Reshaping a nanobody for a bacterial DUF4325 protein

The target is a bacterial DUF4325 domain-containing protein: MDEVKKSVYQIVGNPVCVEADDGMKVYAVLKEFLDHNQTVSLSFLNVEMLTSAFLNTAIGLLYKDYPEEIIKRYVKLEDMQPTDAELLKRVVNTAKLYYKDPERMKKSVKAILGEE

The starting binder is a nanobody: QVQLVESGGGLVQAGGSLRLSCAASGSTSGINLMGWYRQAPGKQRELVAVILAGFGPFYADSVEGRSTISSDNAKNTVYLQLSSLKPEDTAVYYCNARTDNYDPETGAGDYWGQGTQVTVSS

The two are predicted to dock like this:
Amino acid sequence: MDEVKKSVYQIVGNPVCVEADDGMKVYAVLKEFLDHNQTVSLSFLNVEMLTSAFLNTAIGLLYKDYPEEIIKRYVKLEDMQPTDAELLKRVVNTAKLYYKDPERMKKSVKAILGEE
Amino acid sequence: QVQLVESGGGLVQAGGSLRLSCAASGSTSGINLMGWYRQAPGKQRELVAVILAGFGPFYADSVEGRSTISSDNAKNTVYLQLSSLKPEDTAVYYCNARTDNYDPETGAGDYWGQGTQVTVSS
């Protein structure tokens, strides 16, 4: 099965991926593949700066619209630096709480904000 | 480094409304959270509302339905609209911003404004 490869740099048009609105461009591309049950490989090659604001929409928003097992089955991520991969892990954990478990999000936000 | 400048505090009658503003400057591209805490005399500081960048707002139970947090990304500014104000809303309101390198043990990536007083008279 041939895997379609998409470049974050080419989708955004900028190696500096820090804006939530630019993350929406990536989300829109990924949504097309997920809606058609097609595998996509998303490459972070040539991305020079990456923030959680960008990732929260680019990847995190998928958890609003799709089950986790569907996202993991069809969306593959490549060429991430280790620090960016750790950032993404936090983004995914927050997205799962924010969109799918609002009561647990309430407890987690208080802990994250240092209120407990 | 991030600098936060608050404005919009003051004296207001119960039932009234007030809009707080917080402008962020400096290295703002890594901010993942901005929002408001408050501290009344003799009480611990408590969350009021935050915007999680890319996700959306989150409100404390005490202000749910009576507050709206919004942002103007072009100005790096976050607003807190308070309505139906009660005397128990009287407090110093603090703007907070956190960045992707936030570490609660070292204090890295955690920024606070100096606070703005909100006083609600009966």

The site includes the target's helical residues Ser52, Ala53, Asn56, Arg90, Tyr98, Lys106 and Leu113, and its loop residues Val18, Met49 and Glu115. Numbering is sequential along each chain, not by an antibody scheme. All structures and binding effects here are computed, not measured. Each step makes swaps in the running best and is compared with it.

Q: In the binder's CDR2, Phe55 rests against the target's Asn56, Thr94, Ala95, Tyr98 and Tyr99, while Pro57 makes a backbone hydrogen bond to that same Tyr98. What do F55W and P57Y do?

A: Predicted affinity is much lower, and no reliable bound structure emerges. Tryptophan may crowd the pocket, or losing proline may loosen the loop.

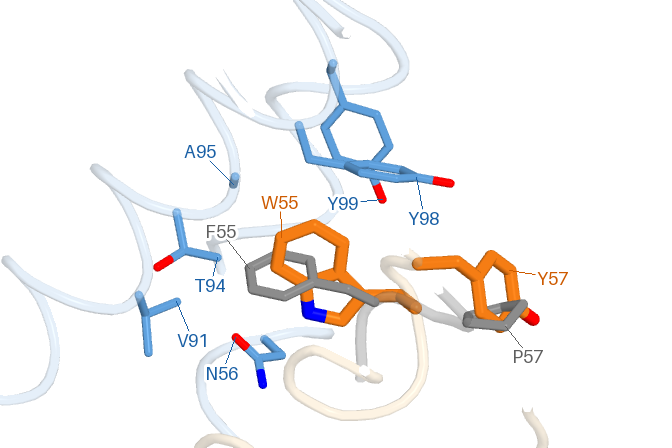
F55W and P57Y near the target's Asn56, Tyr98 and Tyr99, with old side chains gray, new ones orange and target residues blue. Throughout, dashed lines are the polar contacts of just the one model drawn; the text counts only contacts that most of the models share.

Q: Ser29, in the binder's CDR1, touches the target's Val18. How does S29R fare?

A: Predicted affinity is higher, making this the running best. Arg29 lies against the target's Met49, probably using its long hydrocarbon stem. The gain comes despite binder Tyr37 losing contact with target Leu113.

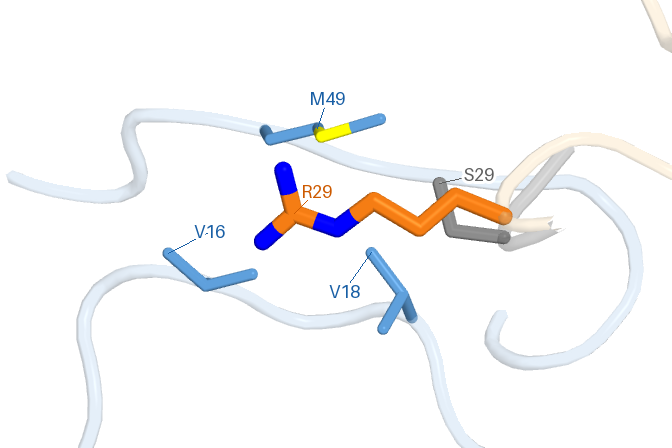
S29R with the target's Val16, Val18 and Met49.

Q: The binder's Leu33 (CDR1) and Arg98 (CDR3) both press on the target's Leu113, and Arg98 hydrogen-bonds to its backbone. What follows from L33I and R98E?

A: Predicted affinity is far lower, with no dependable pose. Glutamate cannot donate that bond and may repel the target's Glu115, though isoleucine could share the blame.

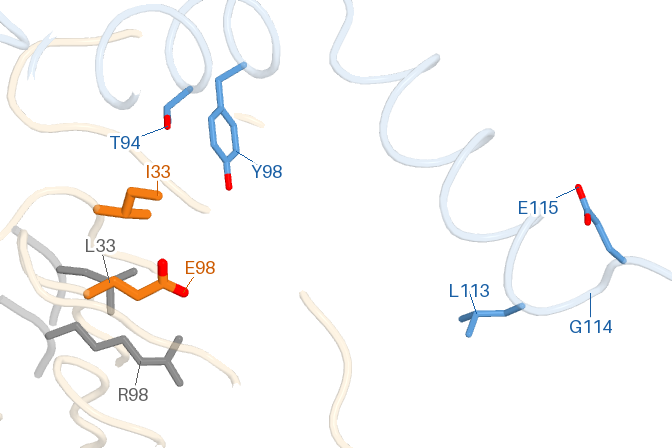
L33I and R98E by the target's Leu113, Gly114 and Glu115.

Q: The binder's Gly54, in CDR2, grazes the target's Ala20, Ala53, Asn56, Thr57 and Tyr99. What happens with G54F?

A: Predicted affinity is lower. The ring meets the target's Asn56 and Thr57, and binder Tyr37 regains Leu113. However, binder Leu52 loses target Tyr98, and binder Ala53 loses both its contact with target Ala53 and its backbone bond to Asn56. The ring seems to displace its neighbours.

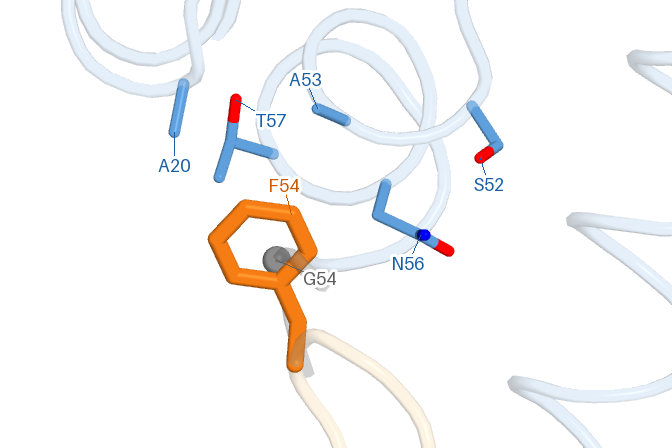
G54F with the target's Ala53, Asn56 and Thr57.

Q: What about G54L with P57M, replacing that lightly touching glycine and the proline bonded to the target's Tyr98?

A: The pair gives much lower predicted affinity and an uncertain placement. Glycine and proline both shape backbones, so either loss could distort CDR2.

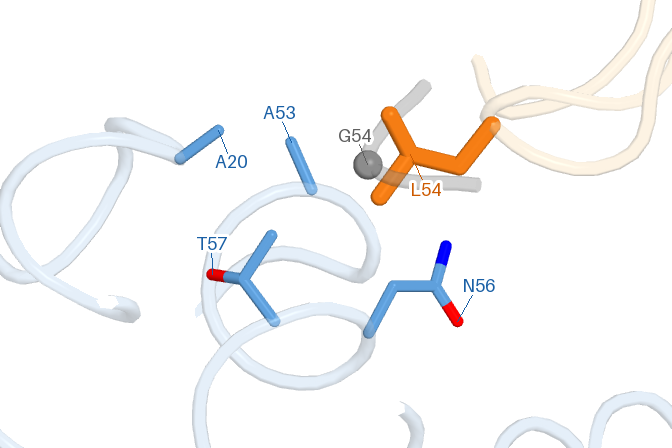
G54L beside the target's Ala20, Ala53, Asn56 and Thr57.

Q: Val50, in the binder's CDR2, sits against the target's Leu113. What does V50Q do?

A: Predicted affinity is far lower, and no convincing complex forms. A longer, polar side chain probably suits this greasy contact poorly.

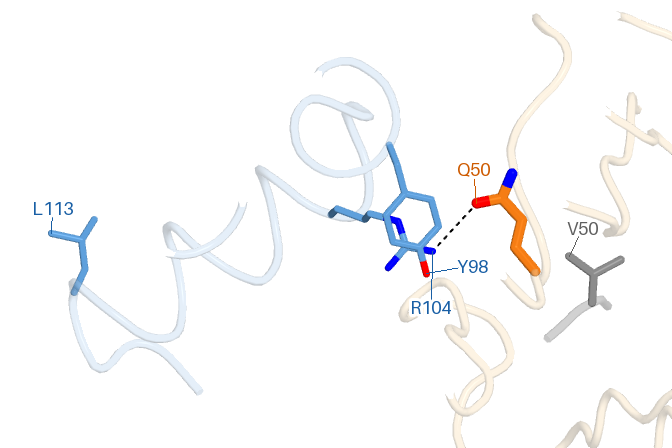
V50Q with the target's Tyr98, Arg104 and Leu113.

Q: The binder's Arg29 leans on the target's Met49, while Glu105 in CDR3 has no lasting contact. How do R29F and E105A compare?

A: Predicted affinity is about the same, and the running best stays. Phe29 also reaches Met49, and Ala105 makes no steady contact. This suggests that reach matters more than charge at position 29.

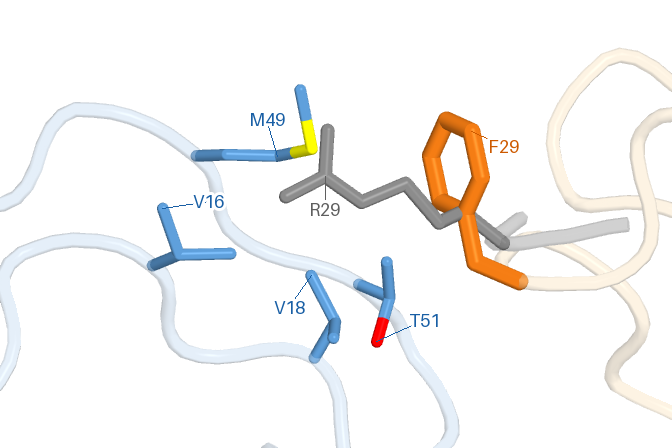
R29F near the target's Val18, Met49 and Thr51.

Q: The binder's Asp100, in CDR3, hydrogen-bonds to the side chain and backbone of the target's Ser52, touches Leu87, and makes a backbone bond to Arg90. What comes of D100W?

A: Predicted affinity is much lower, without a trustworthy pose. Tryptophan likely cannot replace the carboxylate's hydrogen bonds.

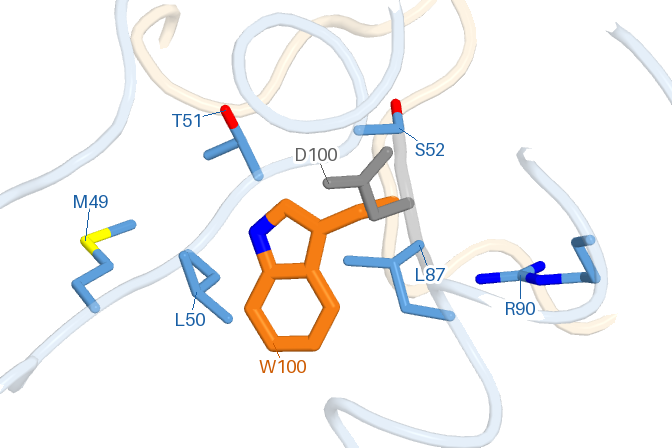
D100W laid onto the earlier design's pose, by the target's Ser52, Leu87 and Arg90.

Q: The binder's Leu33 touches the target's Leu113, and Phe58 in CDR2 covers its Met105, Lys106 and Val109. What do L33F and F58N bring?

A: They bring far lower predicted affinity and no settled binding position. Asparagine gives up a broad nonpolar surface, a plausible cause, although the larger residue 33 may contribute.

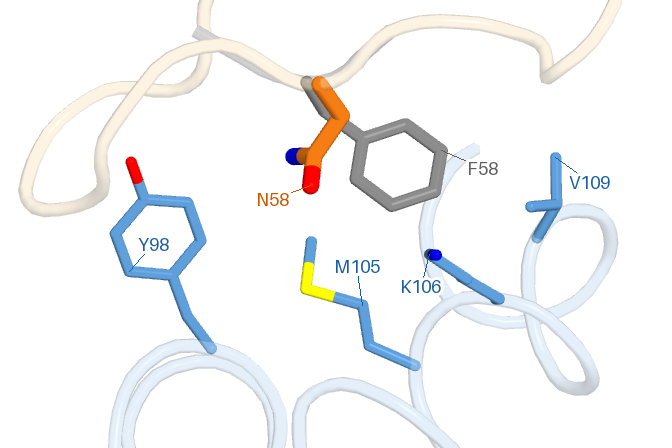
F58N laid onto the earlier design's pose, by the target's Met105, Lys106 and Val109.

Q: Returning to the binder's Asp100 and its bonds with the target's Ser52 and Arg90, how does D100I fare?

A: Predicted affinity is again much lower, with no reliable pose. Isoleucine is far smaller than tryptophan, so the common problem is probably the missing carboxylate.

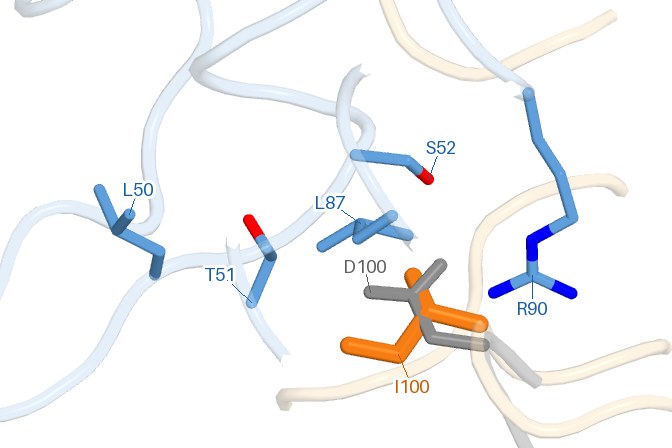
D100I laid onto the earlier design's pose, by the target's Ser52, Leu87 and Arg90.

Q: The binder's Gly54 skims the target around Asn56, and Phe55 fills the pocket lined by Asn56, Gly60, Thr94, Ala95, Tyr98 and Tyr99. What results from G54A and F55L?

A: Predicted affinity is far lower, and the complex is poorly defined. Even a methyl group may disturb position 54, or branched leucine may fit the pocket badly.

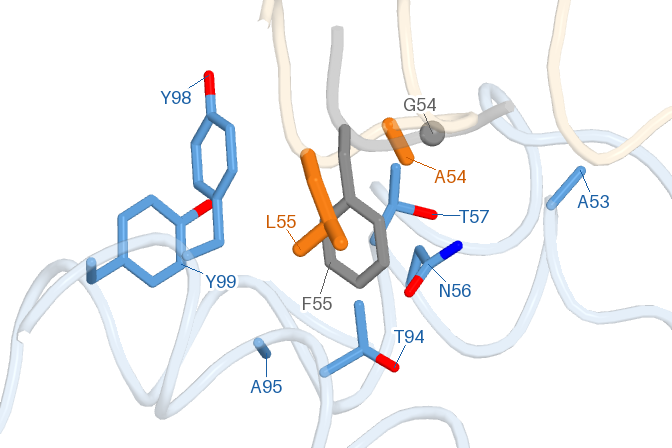
G54A and F55L among the target's Asn56, Thr57, Tyr98 and Tyr99.

Q: The binder's Leu52 (CDR2) lies on the target's Tyr98, and Pro104 (CDR3) brushes its Gly114. What is the effect of L52N and P104T?

A: No credible pose appears, and predicted affinity is much lower. Asparagine is probably a poorer partner for the aromatic ring, though losing proline may also matter.

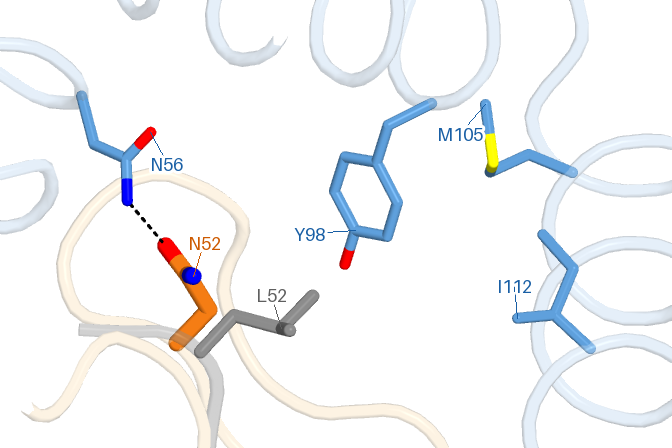
L52N with the target's Asn56, Tyr98 and Ile112.

Q: The binder's Gly56, in CDR2, just reaches the target's Tyr98, while binder Arg98 bonds to the backbone of target Leu113. What about G56L and R98M?

A: Predicted affinity is far lower, with the placement unresolved. Methionine, like glutamate, cannot donate the hydrogen bond, but leucine might also strain CDR2.

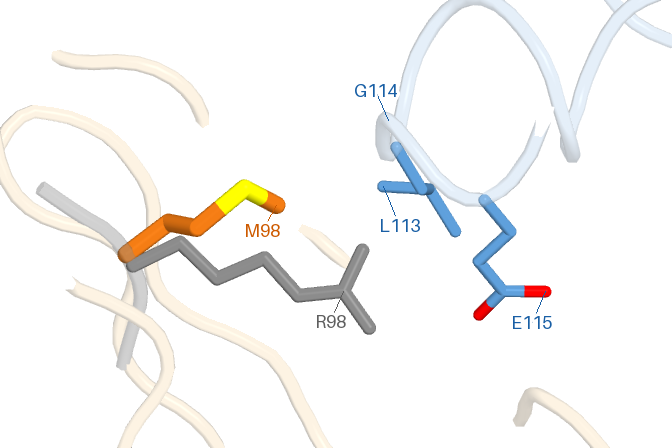
R98M laid onto the earlier design's pose, by the target's Leu113, Gly114 and Glu115.

Q: With the binder's Leu33 against the target's Leu113 and Pro104 grazing its Gly114, what do L33Y and P104S do?

A: Predicted affinity is lower. Tyr33 still touches Leu113, while Ser104 has no steady partner. These small contact changes do not clearly explain the drop.

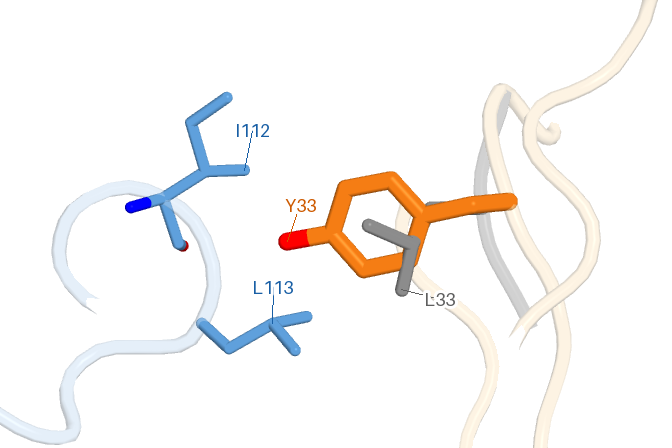
L33Y beside the target's Ile112 and Leu113.

Q: The binder's Asn32, in CDR1, lightly touches the target's Ser52, and Phe55 occupies the pocket by target Tyr98 and Tyr99. How do N32Y and F55M turn out?

A: Predicted affinity is higher, and both swaps enter the running best. Tyr32 rests on the target's Arg90 and hydrogen-bonds to the Leu113 backbone. Met55 keeps the pocket contacts except Gly60, and binder Arg98 shifts its packing from Leu113 to Glu115. Tyrosine's new contacts or methionine's flexibility could be responsible.

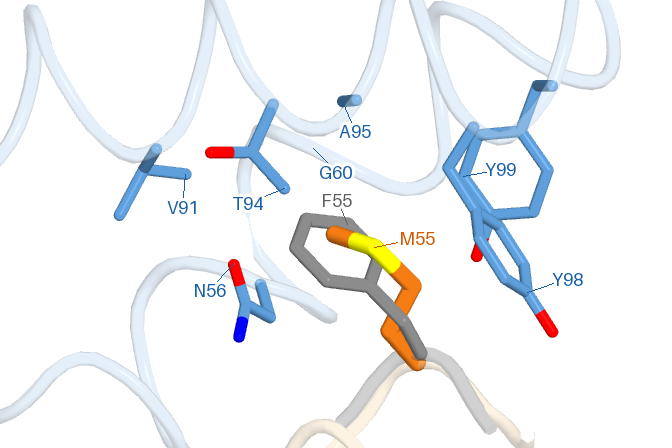
F55M among the target's Asn56, Thr94, Ala95, Tyr98 and Tyr99.

Q: The binder's Tyr32 now engages the target's Arg90 and Leu113, while binder Ala53 in CDR2 touches target Ala53 and makes a backbone bond to Asn56. What follows from Y32G and A53V?

A: Higher predicted affinity makes this the running best. Gly32 only grazes the target's Ser52, and Val53 keeps alanine's contacts. Valine may fit more snugly, but the contacts alone do not explain the gain. Tyrosine's contacts appear dispensable here.

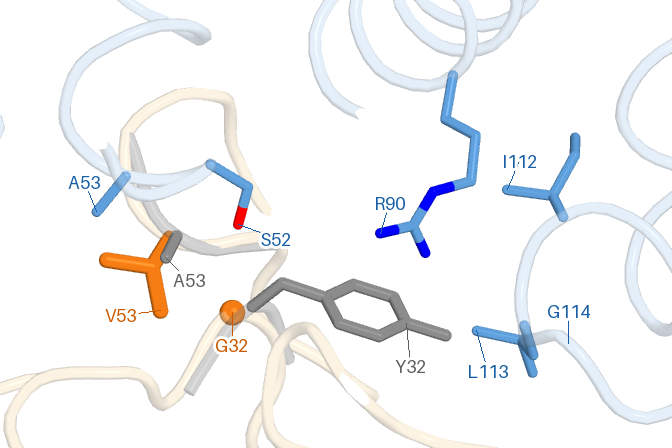
Y32G and A53V with the target's Ser52, Ala53, Arg90 and Leu113.

Q: The binder's Gly32 barely meets the target's Ser52, and Gly54 sits lightly by its Asn56 and Thr57. What do G32D and G54W do?

A: Predicted affinity is much lower, and no dependable complex emerges. Tryptophan's cost would fit the other swaps at position 54, although aspartate's part cannot be separated.

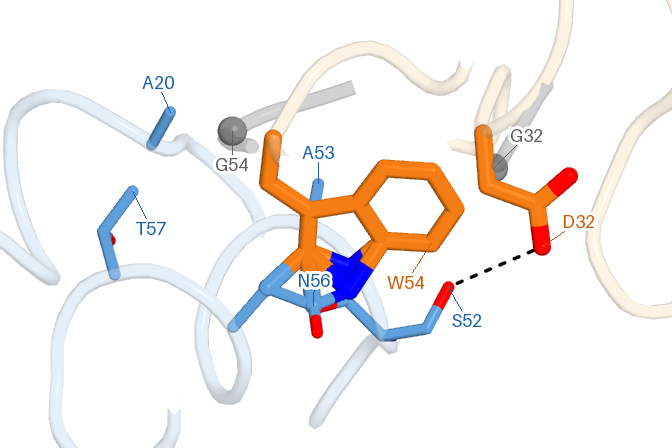
G32D and G54W near the target's Ser52, Asn56 and Thr57.

The best design overall carries S29R, N32G, A53V and F55M, with a confidently modelled interface and much higher predicted affinity than the start: QVQLVESGGGLVQAGGSLRLSCAASGSTRGIGLMGWYRQAPGKQRELVAVILVGMGPFYADSVEGRSTISSDNAKNTVYLQLSSLKPEDTAVYYCNARTDNYDPETGAGDYWGQGTQVTVSS

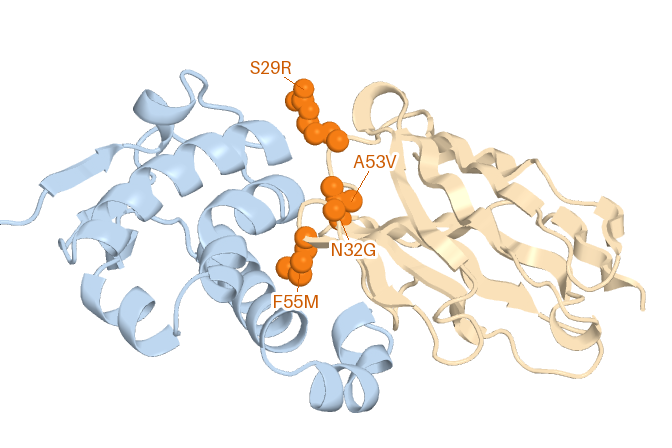
The final complex, with the target pale blue, the binder pale orange and side chains that differ from the start as orange spheres.

What does this target want? The predictions favor nonpolar side chains at binder positions 33, 47 and 50 around the target's Leu113, at 52 against its Tyr98, and at 58 over its Met105 and Val109. They favor a side chain at 29 long enough to reach target Met49. Val53, Met55 and Gly32 belong to the best combination, though none was tested alone.

Among polar contacts, the predictions favor keeping binder Asp100 for the target's Ser52, and binder Arg98 for the target's Leu113 backbone and Glu115. The final model also pairs binder Asp61 with target Lys106 and binder Tyr37 with target Glu115, both untested.

The clearest things to avoid are replacing Asp100 with a hydrophobic residue, putting polar glutamine at 50 and adding bulk at Gly54. Swaps at Gly56, Pro57 and Arg98 also accompany large predicted losses, but only in pairs, so that warning is less certain.